Biochemist: The target is a DUF4174 domain-containing protein from Microbulbifer agarilyticus: MRRLSIYLITLAFTALTTTATAADQLKQYQWKQRVLLIHANENVGAVRLMLDQNQQAINERDLVWFLVSPSGIQSNREQDITPSLKQQITNTLKESPGAAAVLIGKDGSIKGRYSDLNLDVAFGLIDTMPMRKKEMSDP

The starting binder is a nanobody: EVQLVESGGGLVQPGRSLTLSCAASGSNFSSYNMGWYRQAPGKQRELVAAIASGPPGYADSVKGRFTISRDNAKNSIYLQMNSLRPEDTALYYCARDLESDSEIAYWGQGTQVTVSS

Predicted starting complex, target first:
Amino acid sequence: MRRLSIYLITLAFTALTTTATAADQLKQYQWKQRVLLIHANENVGAVRLMLDQNQQAINERDLVWFLVSPSGIQSNREQDITPSLKQQITNTLKESPGAAAVLIGKDGSIKGRYSDLNLDVAFGLIDTMPMRKKEMSDP
Amino acid sequence: EVQLVESGGGLVQPGRSLTLSCAASGSNFSSYNMGWYRQAPGKQRELVAAIASGPPGYADSVKGRFTISRDNAKNSIYLQMNSLRPEDTALYYCARDLESDSEIAYWGQGTQVTVSS
Repeated sequence: MRRLSIYLITLAFTALTTTATAADQLKQYQWKQRVLLIHANENVGAVRLMLDQNQQAINERDLVWFLVSPSGIQSNREQDITPSLKQQITNTLKESPGAAAVLIGKDGSIKGRYSDLNLDVAFGLIDTMPMRKKEMSDP
Repeated sequence: EVQLVESGGGLVQPGRSLTLSCAASGSNFSSYNMGWYRQAPGKQRELVAAIASGPPGYADSVKGRFTISRDNAKNSIYLQMNSLRPEDTALYYCARDLESDSEIAYWGQGTQVTVSS
């Protein structure tokens, strides 16, 4: 009886569980992947089709995308989207009013805000970047 | 005109440490992303470490052994290289504007690091 109460007191610091969720943040992509945040409503199906049709070009640019709609968040990453990451994605989009898409470079800075998503424009911008040019010359 | 000057390369034994420095000329140093690349003989140039306003990034092969840092007052970045291995032997380049929409990157001439017994 008394030995069990000691265990329960020490386990009451459930704050340890929150440290695992704090690790799943947009900064995990810095210097590894470029990030494309997209907000869509009625056109979510059309946007998803465009992303699917450009999968090779997206992958060649190390681009992870997150498509936010009323039904939730879709992504080309394999892992489920944690509540912490979802909050960061939605806050970043909210801080870019009027933008349907936000492009974040590998350095973690916003490179573009677009009122309409046009992948050719986003790819064109990425392809001007010196790190991208080095990636293309280093097969 | 931007100039990047690397220093601190040399010959060291495996398991030892070395610190590389890169001094940058020009204004607004704190607003630029910067990094270290290396090129071993017969290999492609690879990113080693990079730094901007957020957390630094590292290649998997050096993570936990190398630390990049920045001193804005000295317009400099550093690469602390610990637990050096023969496979770390390379010409190390400092670079600026690696993920910039300016289309221009700036490169140093490189500093040689040789890890050999």

Numbering sequentially along each chain, how does it sit?

Structural biologist: All structures and binding changes here come from computed predictions of each variant's interface, not from measurement. In the binder's CDR3, Glu99 forms a salt bridge with target Arg34 and hydrogen-bonds to the backbone of Lys106, while Leu98 pairs backbones with target Met131. The binder's Asn33 in CDR1 and Ala50 and Ala52 in CDR2 gather around target Trp31.

Biochemist: With that as the parent, does L98F with E99F and E103R gain or lose affinity?

Structural biologist: It loses predicted affinity, and no reliable pose emerges. Phenylalanine cannot replace Glu99's salt bridge to target Arg34, but the side chains against target Met131 and Thr128 change too, so no single mutation takes the blame.

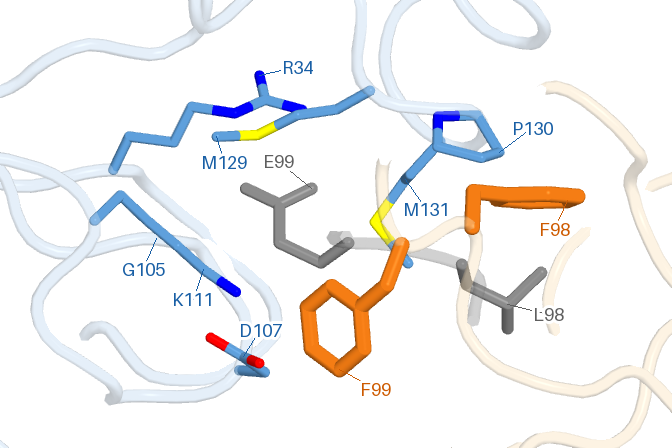
E99F and L98F on the parent's pose near target Arg34 and Met131, with old side chains gray, new ones orange and target residues blue. The close-ups each come from a single predicted structure, whose polar contacts are dashed; some don't hold up in repeat predictions, and the text doesn't count them.

Biochemist: Does G57Y with D101A bind better or worse?

Structural biologist: Worse, by prediction. In the parent, Gly57 grazes target Trp31, and Asp101 skims target Leu125, Thr128 and Met129. The variant's placement is uncertain, so contacts cannot separate the added ring from the lost charge.

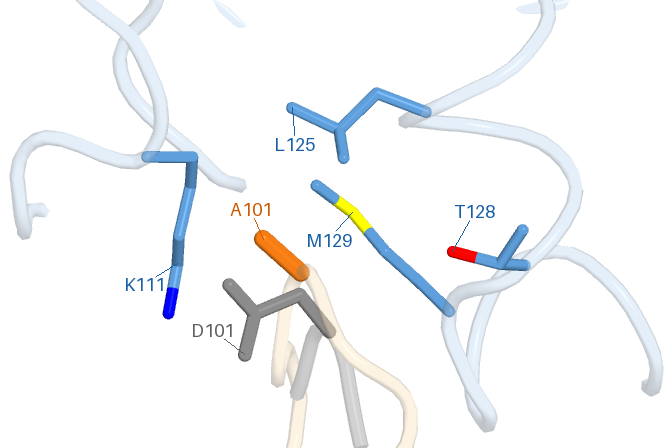
D101A beside target Leu125, Thr128 and Met129.

Biochemist: How does G57N alone affect the bound state?

Structural biologist: The modelled bound state is destabilised, with no dependable geometry. Glycine contributes little contact with target Trp31, so its value may lie in its small size or the backbone shapes it allows CDR2.

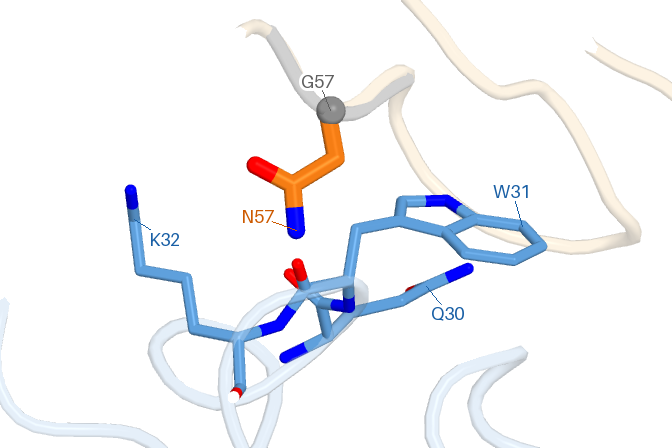
G57N on the parent's pose near target Gln30, Trp31 and Lys32.

Biochemist: Is the E99D variant a stronger or weaker binder?

Structural biologist: Weaker, the prediction says, and it cannot be placed reliably. Aspartate keeps the charge but is one methylene shorter. I infer that the carboxylate needs glutamate's reach to engage both Arg34 and the Lys106 backbone on the target.

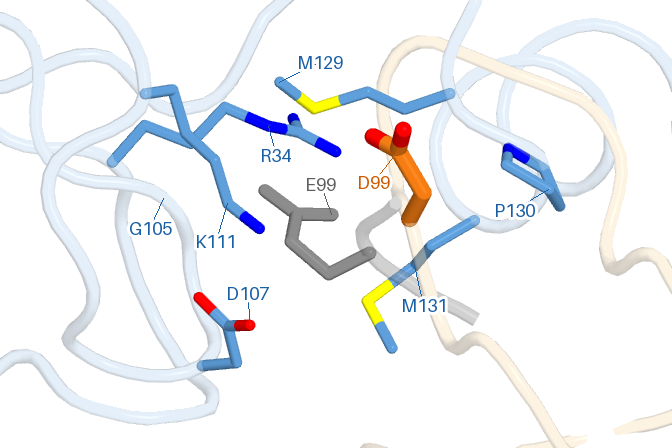
E99D on the parent's pose near target Arg34, Asp107 and Lys111.

Biochemist: Would E99K with E103H disrupt binding?

Structural biologist: Yes, predicted binding is disrupted, leaving the pose unresolved. Lysine would bring a positive charge toward target Arg34 and Lys111, a plausible source of repulsion. Replacing Glu103, which rests against target Thr128, may also contribute.

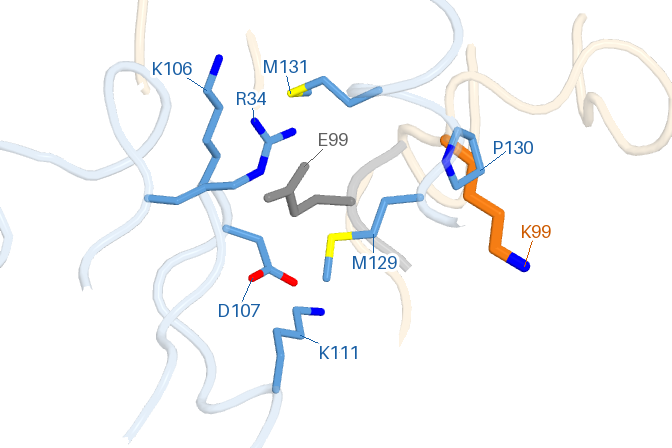
E99K on the parent's pose near target Arg34, Lys106 and Lys111.

Biochemist: Does E99F with D101S lose or gain affinity?

Structural biologist: It is expected to lose affinity, and there is no trustworthy pose. Asp101 makes only glancing contact in the parent, so I suspect the loss of Glu99's polar bonds, though the pair doesn't isolate it.

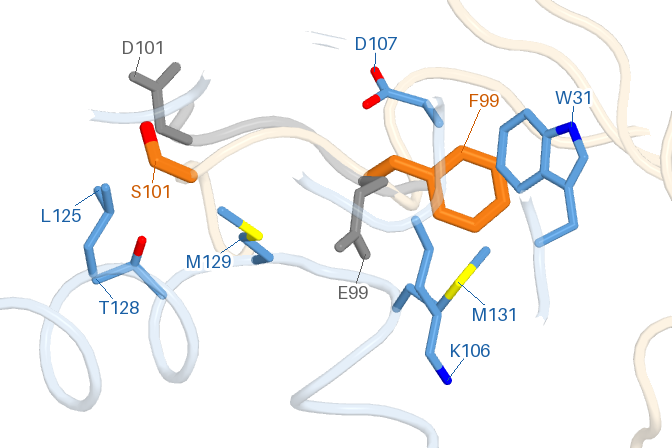
E99F and D101S on the parent's pose near target Lys106, Asp107 and Met129.

Biochemist: Is binding better or worse with N33S and A105E?

Structural biologist: Better; predicted binding improves, and both mutations enter the parent. Glu105 keeps alanine's contact with target Pro130 and adds a salt bridge to Lys134. That lysine also gains contact with the binder's Tyr37 and is no longer close to its like-charged Arg45. Ser33 still touches target Trp31 but gives up asparagine's hydrogen bond to Asp107. Better charge pairing is a likely explanation, although neither mutation appears alone.

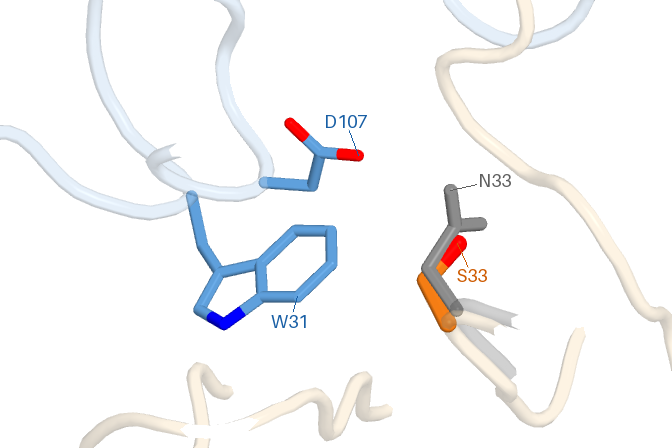
N33S beside target Trp31 and Asp107.

Biochemist: What do G57L and L98I do to the bound state?

Structural biologist: They destabilise it in the prediction. Leu57 makes fuller contact with target Trp31 than glycine does, and Ile98 retains leucine's contacts with target Trp31 and Met131. Elsewhere, Ser33 shifts from target Trp31 to Asp107, Glu103 leaves target Thr128, and Glu105 loses its salt bridge. Those changes may outweigh the added packing.

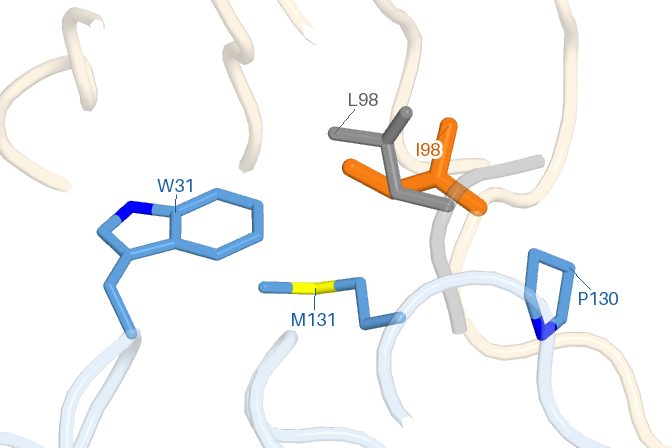
L98I beside target Trp31, Pro130 and Met131.

Biochemist: Do P56A, L98F and E99F together make a stronger or weaker binder?

Structural biologist: A far weaker one, as computed, with no credible placement. The parent's Pro56 only brushes target Trp31, whereas Leu98 and Glu99 hold CDR3 against target Met131 and Arg34. Two bulky rings probably fit poorly there, and the salt bridge is again impossible.

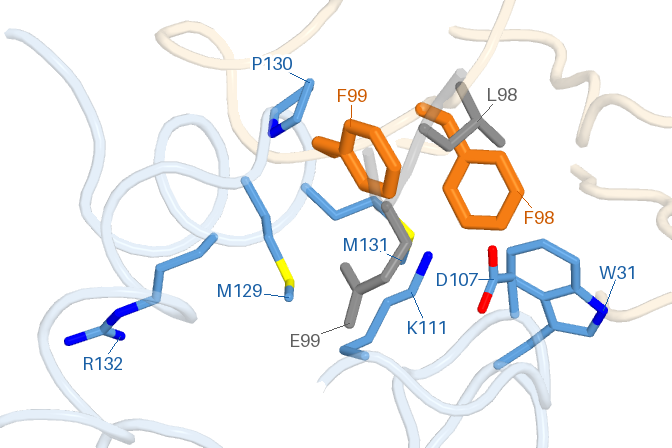
E99F and L98F on the parent's pose near target Trp31, Asp107 and Met131.

Biochemist: Would L98V, D101A and E103G disrupt binding?

Structural biologist: No, they enhance predicted binding, and this becomes the parent. Val98 touches target Trp31 but loses the backbone hydrogen bond to Met131, a residue the binder's Glu99 now bonds to instead. Ala101 lies against target Met129, where aspartate leaned on Leu125, and Gly103 gives up glutamate's contact with target Thr128. Shedding two acids beside this largely uncharged stretch may help, but the contacts don't settle it.

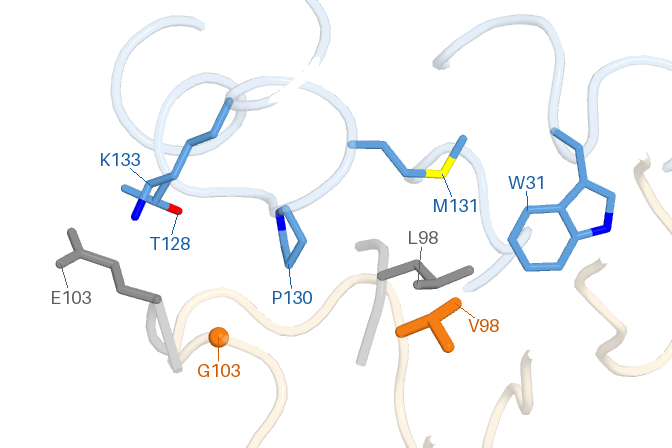
L98V and E103G near target Trp31, Thr128, Pro130 and Met131.

Biochemist: Is affinity gained or lost with A52L and A101Y?

Structural biologist: A great deal of predicted affinity is lost. The parent's Ala52 sits lightly by target Gln30, Trp31 and Asp107, while leucine reaches Gly108 and Ser109. Tyr101 trades target Met129 for Leu125 and a backbone hydrogen bond to Thr128. New contacts also appear elsewhere, so the size of the loss is hard to explain; perhaps the larger side chains shift how the loops sit.

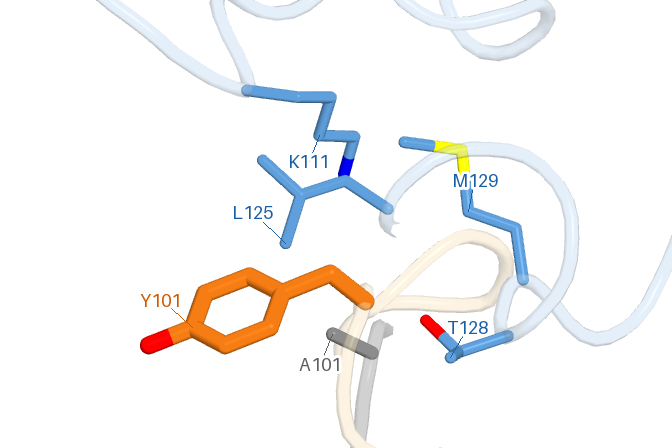
A101Y beside target Leu125, Thr128 and Met129.

Biochemist: If I'm considering ordering V98L, should I expect better or worse binding?

Structural biologist: Better, according to the prediction, so leucine returns to the parent. It restores the packing and backbone pairing with target Met131, while Glu99 releases its own hydrogen bond there. The binder's Ser33 and Tyr37 regain target Trp31 and Lys134, respectively. Leucine's extra reach seems useful, which suggests the earlier triple mutation owes its gain to D101A, E103G or both.

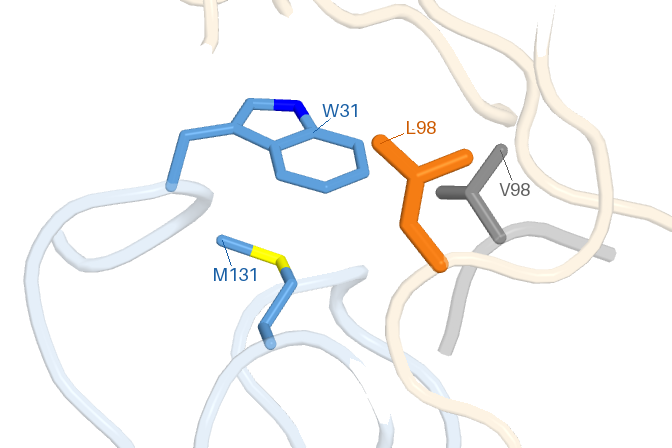
V98L beside target Trp31 and Met131.

Biochemist: How would you characterise the bound state with A50M and D97M?

Structural biologist: Strongly destabilised in the model, without a convincing pose. The parent's Ala50 lies directly against target Trp31, so methionine may crowd the ring. Asp97 scarcely reaches target Pro130, but it could help shape CDR3, so either mutation might be responsible.

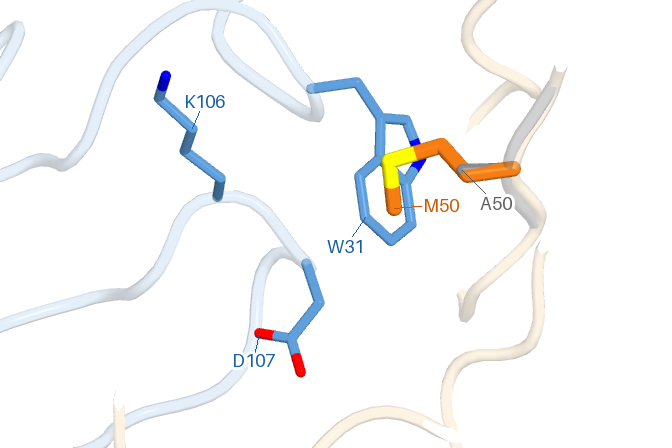
A50M on the parent's pose near target Trp31, Lys106 and Asp107.

Biochemist: Is S100I stronger or weaker than the parent?

Structural biologist: Weaker, as modelled. Ser100 nestles against target Pro130, whereas isoleucine only skims that area, and neighbouring Glu99 loses its packing against target Lys111. Despite a new backbone hydrogen bond from Ser102 to target Thr128, the branched side chain seems to unsettle the loop's fit.

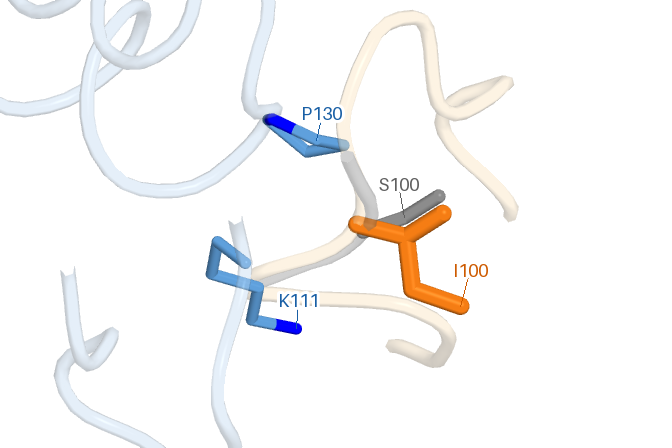
S100I beside target Lys111 and Pro130.

Biochemist: Would P56A alone disrupt binding?

Structural biologist: No, predicted binding looks undisturbed, and the parent keeps proline. Either residue makes only marginal contact with target Trp31. That points toward the phenylalanines as the trouble in the earlier variant containing P56A, although the parent differs.

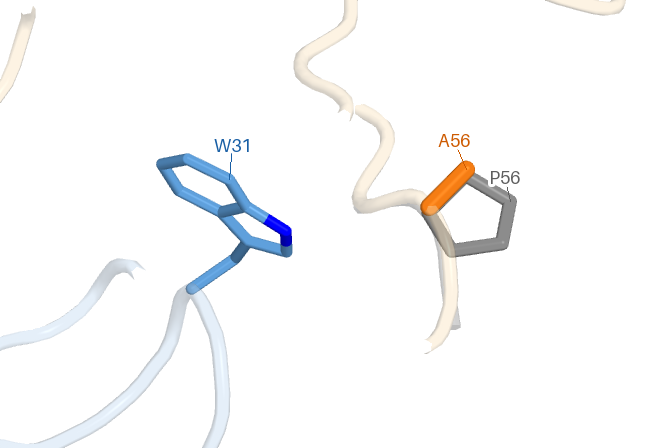
P56A beside target Trp31.

Biochemist: Does P56K with A101G gain or lose affinity?

Structural biologist: Computed affinity falls sharply, and the pose is uncertain. Both original residues touch the target only lightly, so their contacts don't explain it. Lysine adds charge near a target surface rich in lysines, and glycine may loosen CDR3, but both ideas are conjecture.

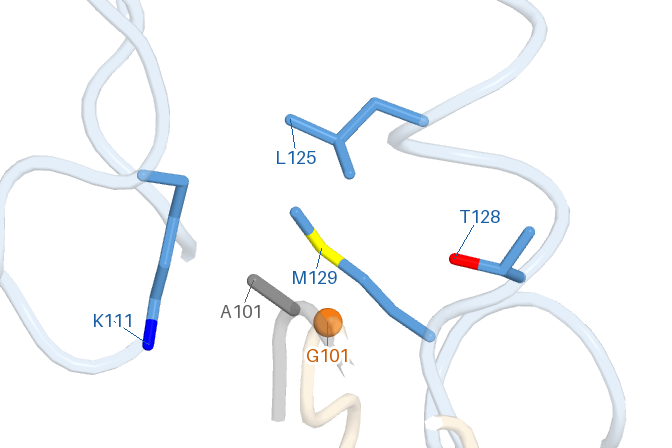
A101G on the parent's pose near target Leu125, Thr128 and Met129.

Biochemist: Which design comes out best overall?

Structural biologist: The one carrying N33S, D101A, E103G and A105E, with Leu98 as at the start. Its interface is confidently modelled, and it is predicted to bind far better than the starting design.

Its sequence is: EVQLVESGGGLVQPGRSLTLSCAASGSNFSSYSMGWYRQAPGKQRELVAAIASGPPGYADSVKGRFTISRDNAKNSIYLQMNSLRPEDTALYYCARDLESASGIEYWGQGTQVTVSS

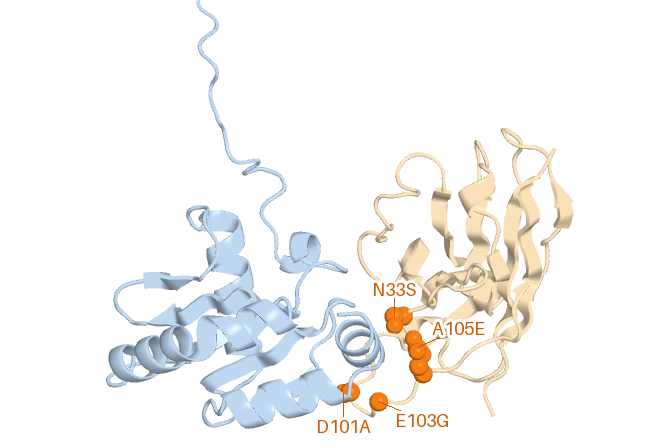
The final complex, with the target pale blue, the binder pale orange and side chains that differ from the start as orange spheres.

Biochemist: So what does this target want from a binder?

Structural biologist: The predictions favor a CDR3 anchored by Glu99, reaching target Arg34 and the Lys106 backbone, and by Leu98, lying along target Met131. They favor a small Ser100 against target Pro130, and the best design meets target Lys134 with acidic Glu105 and the framework aromatics Tyr37 and Trp107. Target Trp31 is surrounded by compact binder residues, Ser33 and Ala50, with a backbone hydrogen bond from Pro55 and Gly57 nearby. Ala101 and Gly103 are favored as a pair, as are Ser33 and Glu105, while position 56 tolerates alanine.

They disfavor shortening Glu99, and every variant that removes or reverses its charge also fares worse. Valine at 98, isoleucine at 100 and asparagine at 57 are each disfavored individually. Extra bulk at 50, 52, 57 or 101 looks risky too, although that evidence comes from combined mutations.